# Editing a nanobody against a Rothia DUF559 protein

The target is a DUF559 domain-containing protein from Rothia.

Target sequence: MADLVNPLSESAGESLVVYFLDEFGFPPCQQQVWVEGGGRRYRPDFMWPECMIILEFDGNIKYAGSNREQVFGQQNEREAWLRGRGYNVVRTNWHEVIYRPQLLAEKLKRAFASAGVYL

Starting nanobody, numbered sequentially along the chain: QVQLQESGGGLVQPGGSLRLSCAASGFTIRNRAMRWYRQAPGEEREFVAFILAGGDDTNYADSVKGRFTISRDNGKNTLYLQMNSLKPEDTAVYFCVALISVNSNSWGQGTQVTVSS

Folding the sequences together gives this model.
Amino acid sequence: MADLVNPLSESAGESLVVYFLDEFGFPPCQQQVWVEGGGRRYRPDFMWPECMIILEFDGNIKYAGSNREQVFGQQNEREAWLRGRGYNVVRTNWHEVIYRPQLLAEKLKRAFASAGVYL
Amino acid sequence: QVQLQESGGGLVQPGGSLRLSCAASGFTIRNRAMRWYRQAPGEEREFVAFILAGGDDTNYADSVKGRFTISRDNGKNTLYLQMNSLKPEDTAVYFCVALISVNSNSWGQGTQVTVSS
Repeated sequence: MADLVNPLSESAGESLVVYFLDEFGFPPCQQQVWVEGGGRRYRPDFMWPECMIILEFDGNIKYAGSNREQVFGQQNEREAWLRGRGYNVVRTNWHEVIYRPQLLAEKLKRAFASAGVYL
Repeated sequence: QVQLQESGGGLVQPGGSLRLSCAASGFTIRNRAMRWYRQAPGEEREFVAFILAGGDDTNYADSVKGRFTISRDNGKNTLYLQMNSLKPEDTAVYFCVALISVNSNSWGQGTQVTVSS
């Protein structure tokens, strides 16, 4: 298999984010949308394309001890590329969604407010 | 009805400057994210710059950073793009874009910028 991360774990994380967005009253997001440019393309975890907002589920905290710096390096490069395409990128992870959802909600509300959408 | 009208395009020599304007009507640009895009012939539309609703945060495509400045005048309901140190690669139709709702943008008609000796 090409994916070293447990597919059920990633699917559960995505489902948890979707439940969080609905519970806290955020607009429906899109998945499966590609961002393209400069001969590269990338499919963000969640996005609101018209607002230019991307919500990324960070590389797993479970895997931090073995590849944490490598994962963050890849995400920092990807984030910079997305910002160069005009996107506002918000990051989250398992711990935040489960245990600190109000912190995530505040971050995401600030992103929408920056776009002029007041939730 | 919501309208955006760009102006200020034209022919300029390499190294020159232009200032584009985008007059908005039917809505206020105050507290609204505004952007510039451009499209060269045969190319996809390309992000150039945005200014966020608070007016404090801006961002630029790497290809224009340091040369272009996005700004707005809420009193005149007008968005600006100051373009300095222009290069032939900047030749394109430039579009003003406003976020109208969470799922809707409004686009202007575009203004041609041509950088040529």

All structures here are predicted, and every binding outcome is computed from them rather than measured.

## Trial 1

Changing the binder's valine 102 to tyrosine, in CDR3, is predicted to boost binding. The valine rests against Pro27 and Cys51, both in target loops. The tyrosine keeps Pro27, gives up Cys51, and reaches Pro28 and Val117. Aromatic rings often stack well against prolines, so two in a row plausibly make a good seat for it.

Elsewhere, the binder's Asn105 settles against the target's Glu50, while its framework residue Phe47 loses contact with the target's Gly84. This design becomes the incumbent.

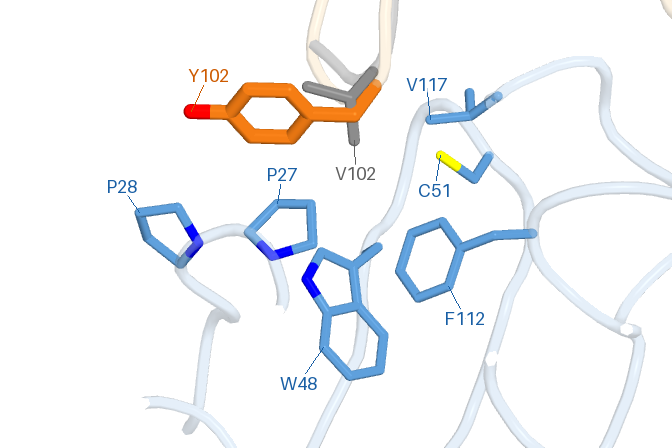
Valine 102 to tyrosine, with the old side chain in gray, the new one in orange, and target residues including Pro27, Pro28, Cys51 and Val117 in blue. Dashes in these pictures mark polar contacts in a single prediction; some don't hold up in repeat predictions, and the text doesn't count them.

## Trial 2

In CDR1, arginine 35 to phenylalanine is predicted to diminish binding sharply. In the incumbent, Arg35 lies against the target's Met52 and hydrogen bonds to the backbone of its Glu50. The variant cannot be placed reliably, so there are no new contacts to inspect. A phenyl ring might supply the packing, but it cannot donate a hydrogen bond, which may be the problem.

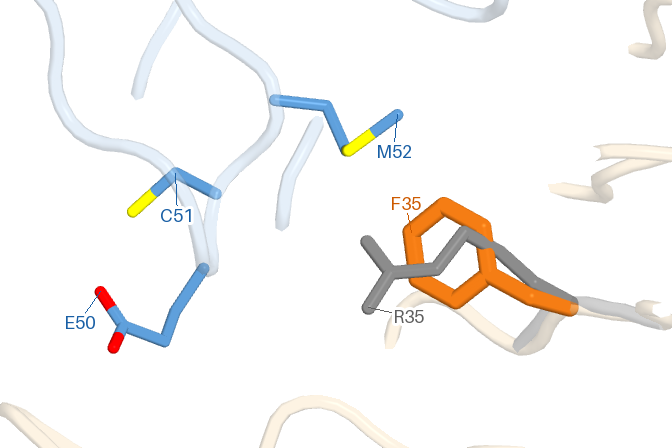
Arginine 35 to phenylalanine, overlaid on the incumbent's pose beside target residues Glu50, Cys51 and Met52.

## Trial 3

Taking tyrosine 102 to methionine is predicted to diminish binding greatly. The flexible side chain keeps the target's Pro27 and Val117 and adds Cys51 and Phe112, but leaves Pro28.

The whole binder also shifts. It picks up contacts through CDR1, including Arg32 against the target's Gly116, but in CDR2 both the packing of Leu52 and the backbone hydrogen bond of Ala53 to the target's Ser114 disappear. The cost could come from leaving Pro28, from the shift, or from both.

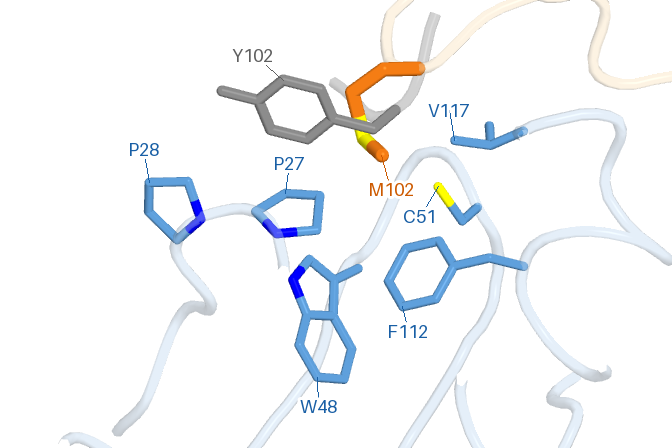
Tyrosine 102 to methionine, among target residues including Pro27, Pro28, Cys51, Phe112 and Val117.

## Trial 4

Together, arginine 35 to asparagine in CDR1 and asparagine 103 to tyrosine in CDR3 are predicted to diminish binding severely. No dependable pose emerges. Asparagine can donate hydrogen bonds, but is probably too short to reach the target backbone as Arg35 does. The binder's Asn103 only grazes the target's Glu50, and the effect of enlarging it cannot be separated from the loss of the arginine.

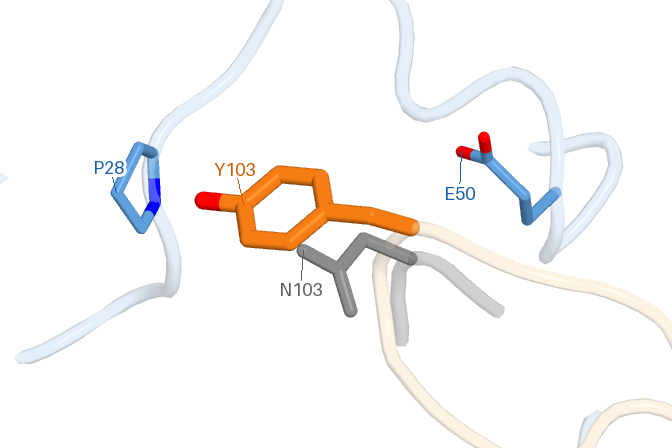
Asparagine 103 to tyrosine, overlaid on the incumbent's pose near target residues Pro28 and Glu50.

## Trial 5

The CDR3 edit leucine 99 to isoleucine is predicted to boost binding. Leucine touches the target's Glu50, Cys51 and Ala115, while isoleucine, the same size but branched closer to the backbone, keeps only Cys51 and Ala115.

Meanwhile, the binder's Arg35 gains a hydrogen bond to the target backbone at Gly86, and its Phe47 recovers the target's Gly84. The binder's Tyr102 and Asn105 lose their packing against the target's Val117 and Glu50, respectively. The new shape may let the neighbors seat better, though this mixed exchange offers no clear explanation. Ile99 joins Tyr102 in the incumbent.

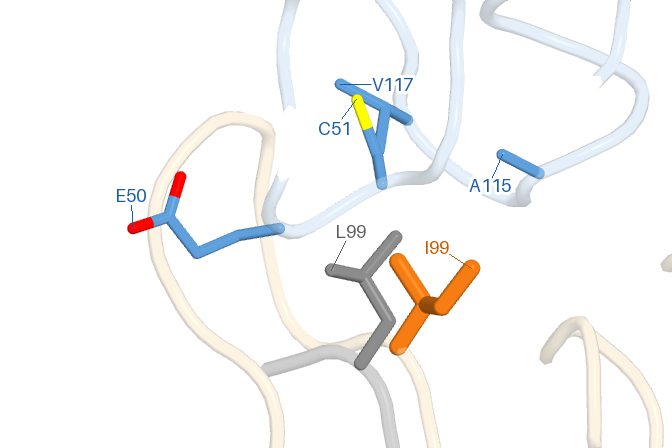
Leucine 99 to isoleucine, with target residues Glu50, Cys51, Ala115 and Val117.

## Trial 6

Switching tyrosine 102 to isoleucine is predicted to diminish binding by a wide margin. The tyrosine now sits on the target's Pro27 and Pro28, whereas isoleucine contacts Pro27, Trp48, Cys51 and Phe112. Like methionine, it finds hydrophobic partners but misses Pro28, suggesting that covering the proline pair matters more than collecting nonpolar neighbors.

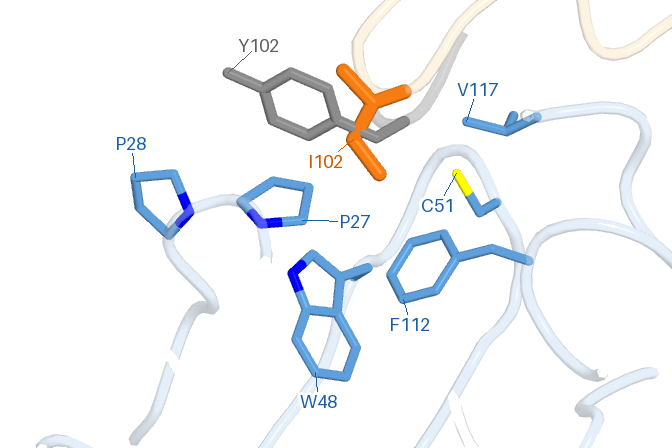
Tyrosine 102 to isoleucine, with target residues including Pro27, Pro28, Trp48, Cys51 and Phe112.

## Trial 7

Trimming leucine 52 to alanine, in CDR2, leaves predicted binding about the same. Alanine still meets Ser114 on a target helix, so the rest of the leucine appears dispensable. The binder's Arg35 and Phe50 both lose their contacts with the target's Gly86, at no evident net cost. The incumbent keeps its leucine.

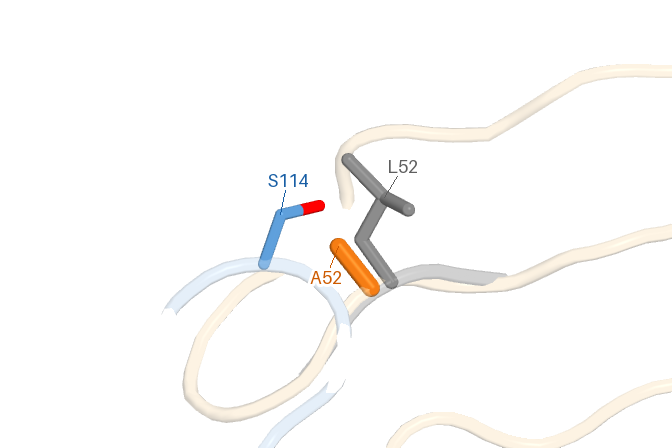
Leucine 52 to alanine, beside the target's Ser114.

## Trial 8

Pairing asparagine 31 to serine, in CDR1, with leucine 52 to alanine is also predicted to leave binding essentially unchanged. Asn31 only brushes the target's Gly116 and Tyr118, and serine brushes Gly116 alone. The binder's Ala52 again meets the target's Ser114, and the same contacts with Gly86 drop away. Position 31 seems too peripheral for this small swap to matter, and neither edit is adopted here.

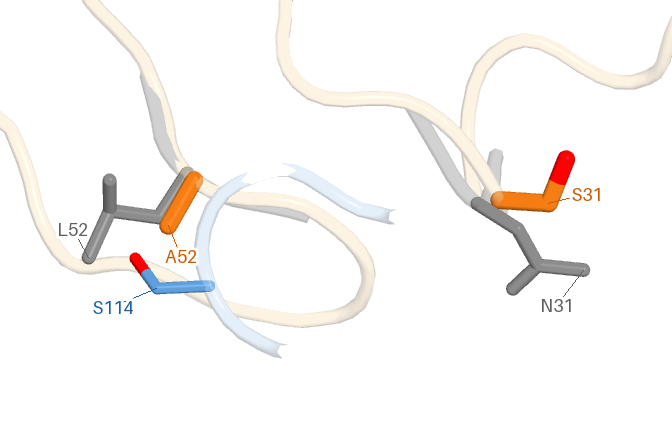
Leucine 52 to alanine and asparagine 31 to serine, shown with the target's Ser114.

## Trial 9

Arginine 35 to threonine is predicted to diminish binding drastically. The incumbent's arginine runs along the target's Met52 and hydrogen bonds to the backbone of Gly86; with threonine, the binder finds no convincing placement. Since phenylalanine also fares badly, this position probably needs length and a hydrogen bond donor in the same side chain.

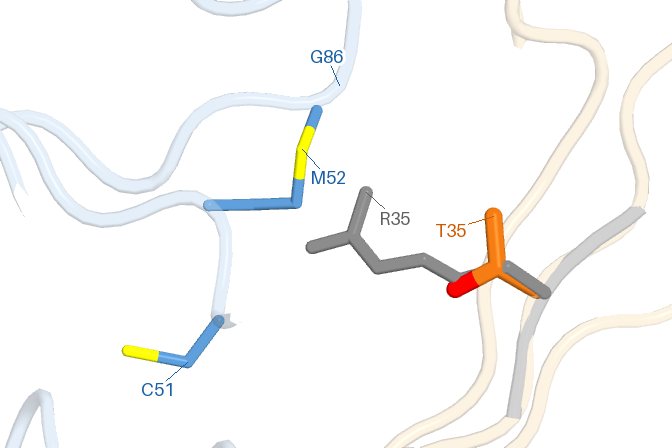
Arginine 35 to threonine, overlaid on the incumbent's pose with target residues Cys51, Met52 and Gly86.

## Trial 10

Enlarging alanine 33 to leucine, in CDR1, is predicted to diminish binding strongly. Both residues lie against the target's Ala115, and leucine even adds a backbone-to-backbone hydrogen bond to it. However, the binder's Ile99 loses Ala115, and its Arg35 loses the bond to the target's Gly86. The extra bulk may crowd a close approach to the helix, although the contacts alone do not explain so large a drop.

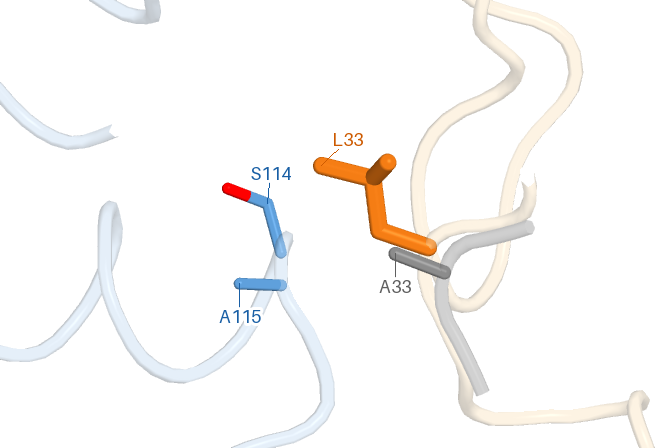
Alanine 33 to leucine, next to target residues Ser114 and Ala115.

## Trial 11

Reverting tyrosine 102 to valine is predicted to diminish binding. Valine touches the target's Pro27 and Trp48 but does not reach Pro28. The tyrosine's advantage therefore persists with Ile99 in place, and again it goes with contact to both prolines.

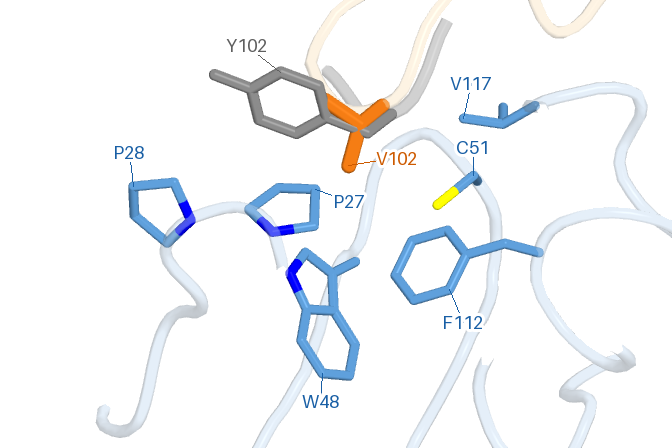
Tyrosine 102 to valine, with target residues including Pro27, Pro28 and Trp48.

## Trial 12

Combining alanine 33 to serine with leucine 52 to alanine is predicted to boost binding. Ser33 stays against the target's Ala115 and adds a backbone-to-backbone hydrogen bond with it, while the binder's Ala52 now only skims the target's Ser114. The binder's Phe47, Phe50 and Ile99 lose packing against the target's Gly84, Gly86 and Ala115, respectively.

Because Ala52 alone makes little difference, the gain points to the serine, at least in this background. The new bond uses the main chain, not the hydroxyl, and Leu33 makes it too, so it cannot be the whole explanation. Serine may allow that bond without leucine's bulk. Both edits pass into the incumbent.

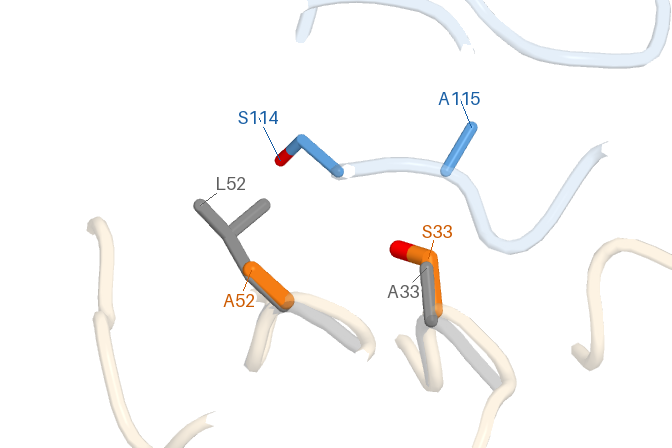
Alanine 33 to serine and leucine 52 to alanine, with target residues Ser114 and Ala115.

## Trial 13

Serine 33 to glutamine, together with asparagine 103 to glycine, is predicted to diminish binding steeply. The modelled complex is too uncertain to read. Glutamine may be too long for the spot where Ser33 meets the target's Ala115, and glycine may loosen CDR3, but neither edit is tested alone.

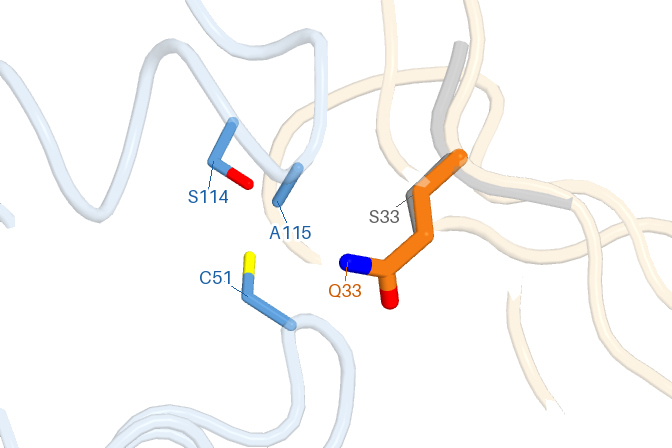
Serine 33 to glutamine, near target residues Cys51, Ser114 and Ala115.

## Trial 14

The pair serine 33 to aspartate and asparagine 105 to glycine is likewise predicted to diminish binding greatly, leaving no reliable pose. Both original residues hydrogen bond to the target backbone, Ser33 at Ala115 and the CDR3 residue Asn105 at Glu50. Aspartate would bring a negative charge close to backbone carbonyls, and glycine removes the amide side chain. Either could be responsible.

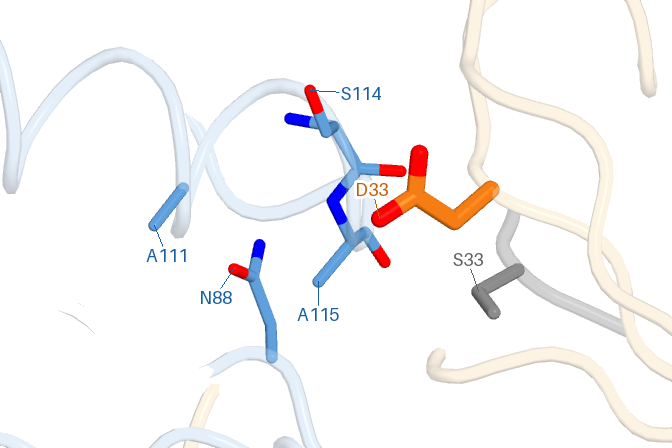
Serine 33 to aspartate, with target residues Asn88, Ala111, Ser114 and Ala115.

## Trial 15

Within CDR3, serine 101 to phenylalanine plus asparagine 103 to tyrosine is predicted to diminish binding severely. The original residues make only glancing contact, Ser101 with the target's Cys51 and Val117, and Asn103 with its Glu50. The variant has no trustworthy placement. Light contact need not mean spare room, and rings on both sides of the binder's Tyr102 may crowd or reshape the loop.

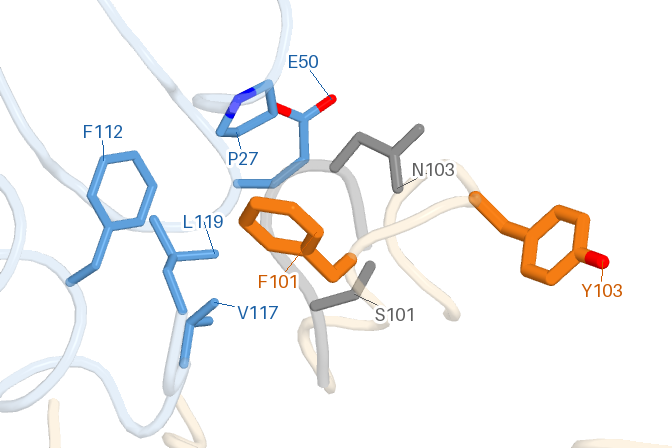
Serine 101 to phenylalanine and asparagine 103 to tyrosine, with target residues Pro27, Glu50, Phe112, Val117 and Leu119.

## Trial 16

On its own, asparagine 105 to tyrosine is predicted to diminish binding sharply. The asparagine hydrogen bonds to the backbone of the target's Glu50, and the variant does not settle into a credible pose. Tyrosine can also donate a hydrogen bond, but its hydroxyl sits much farther out on a rigid ring, probably beyond the spacing this contact needs.

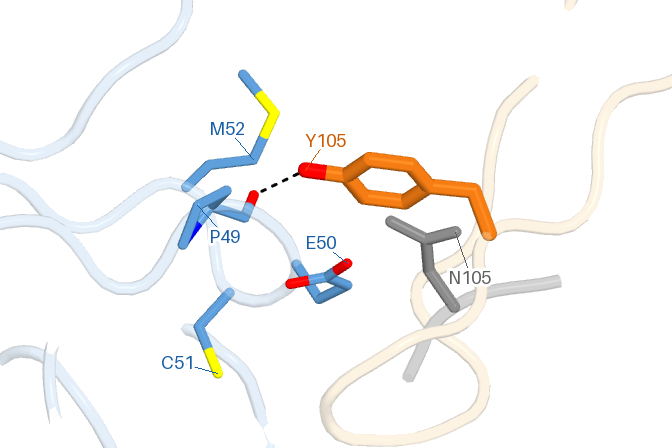
Asparagine 105 to tyrosine, alongside target residues Pro49, Glu50, Cys51 and Met52.

## Trial 17

Changing isoleucine 99 to tyrosine is predicted to diminish binding heavily. Ile99 rests against the target's Cys51, while the variant's position on the target is uncertain. Leucine and isoleucine both fit here, so a longer, polar-tipped ring likely overfills a space suited to a compact aliphatic side chain. The incumbent stands.

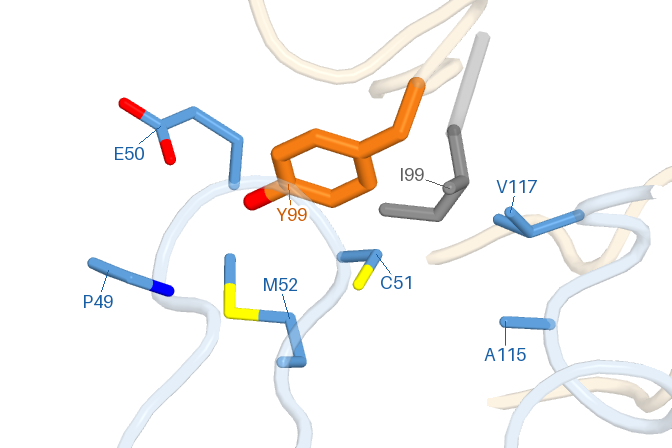
Isoleucine 99 to tyrosine, overlaid on the incumbent's pose among target residues including Glu50, Cys51, Met52 and Ala115.

## The final design and what the target wants

The best design is the one from trial 12, which carries alanine 33 to serine, leucine 52 to alanine, leucine 99 to isoleucine and valine 102 to tyrosine. Together these edits are predicted to boost binding greatly over the start, and the interface is modelled with confidence.

Final sequence: QVQLQESGGGLVQPGGSLRLSCAASGFTIRNRSMRWYRQAPGEEREFVAFIAAGGDDTNYADSVKGRFTISRDNGKNTLYLQMNSLKPEDTAVYFCVAIISYNSNSWGQGTQVTVSS

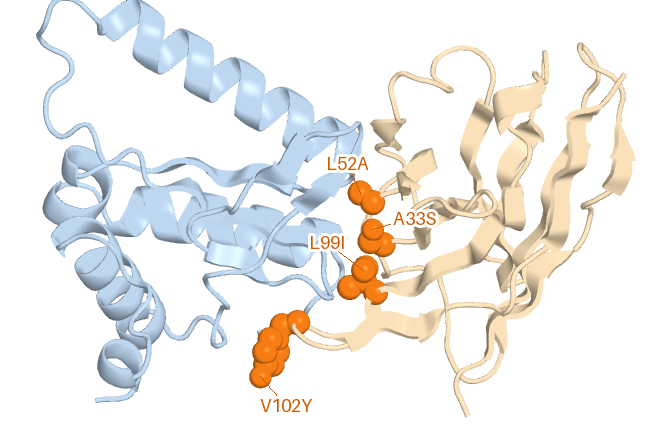
The whole final complex, with the target in pale blue, the binder in pale orange, and side chains that differ from the start as orange spheres.

The predictions favor a binder that hydrogen bonds to the target's exposed backbone and fits closely around those bonds. On the binder, that means a long donor at 35, where arginine lies along the target's Met52 and reaches Gly86, and a short amide at 105 for the target's Glu50. Position 33 does best small and uncharged, with serine bringing its main chain up to the target's Ala115. For packing, the predictions favor a compact aliphatic residue at 99, preferably isoleucine, against the target's Cys51, and tyrosine at 102 across the target's Pro27 and Pro28.

The binder's Ala53 and Asn59 add hydrogen bonds to the target backbone at Ser114 and Arg83, and its Phe47 covers the target's Arg85 and Gly86, though no trial tests these positions. Also untested is a possible repulsion between the binder's Glu44 and the target's Glu36. Binder positions 31 and 52 tolerate the smaller residues tried.

The predictions disfavor replacing Arg35, putting aliphatic residues at 102, and adding large side chains at 33, 99 or 105, or at 101 and 103 together. On this surface, a side chain with suitable reach and shape is expected to do more for binding than one that simply touches more of the target.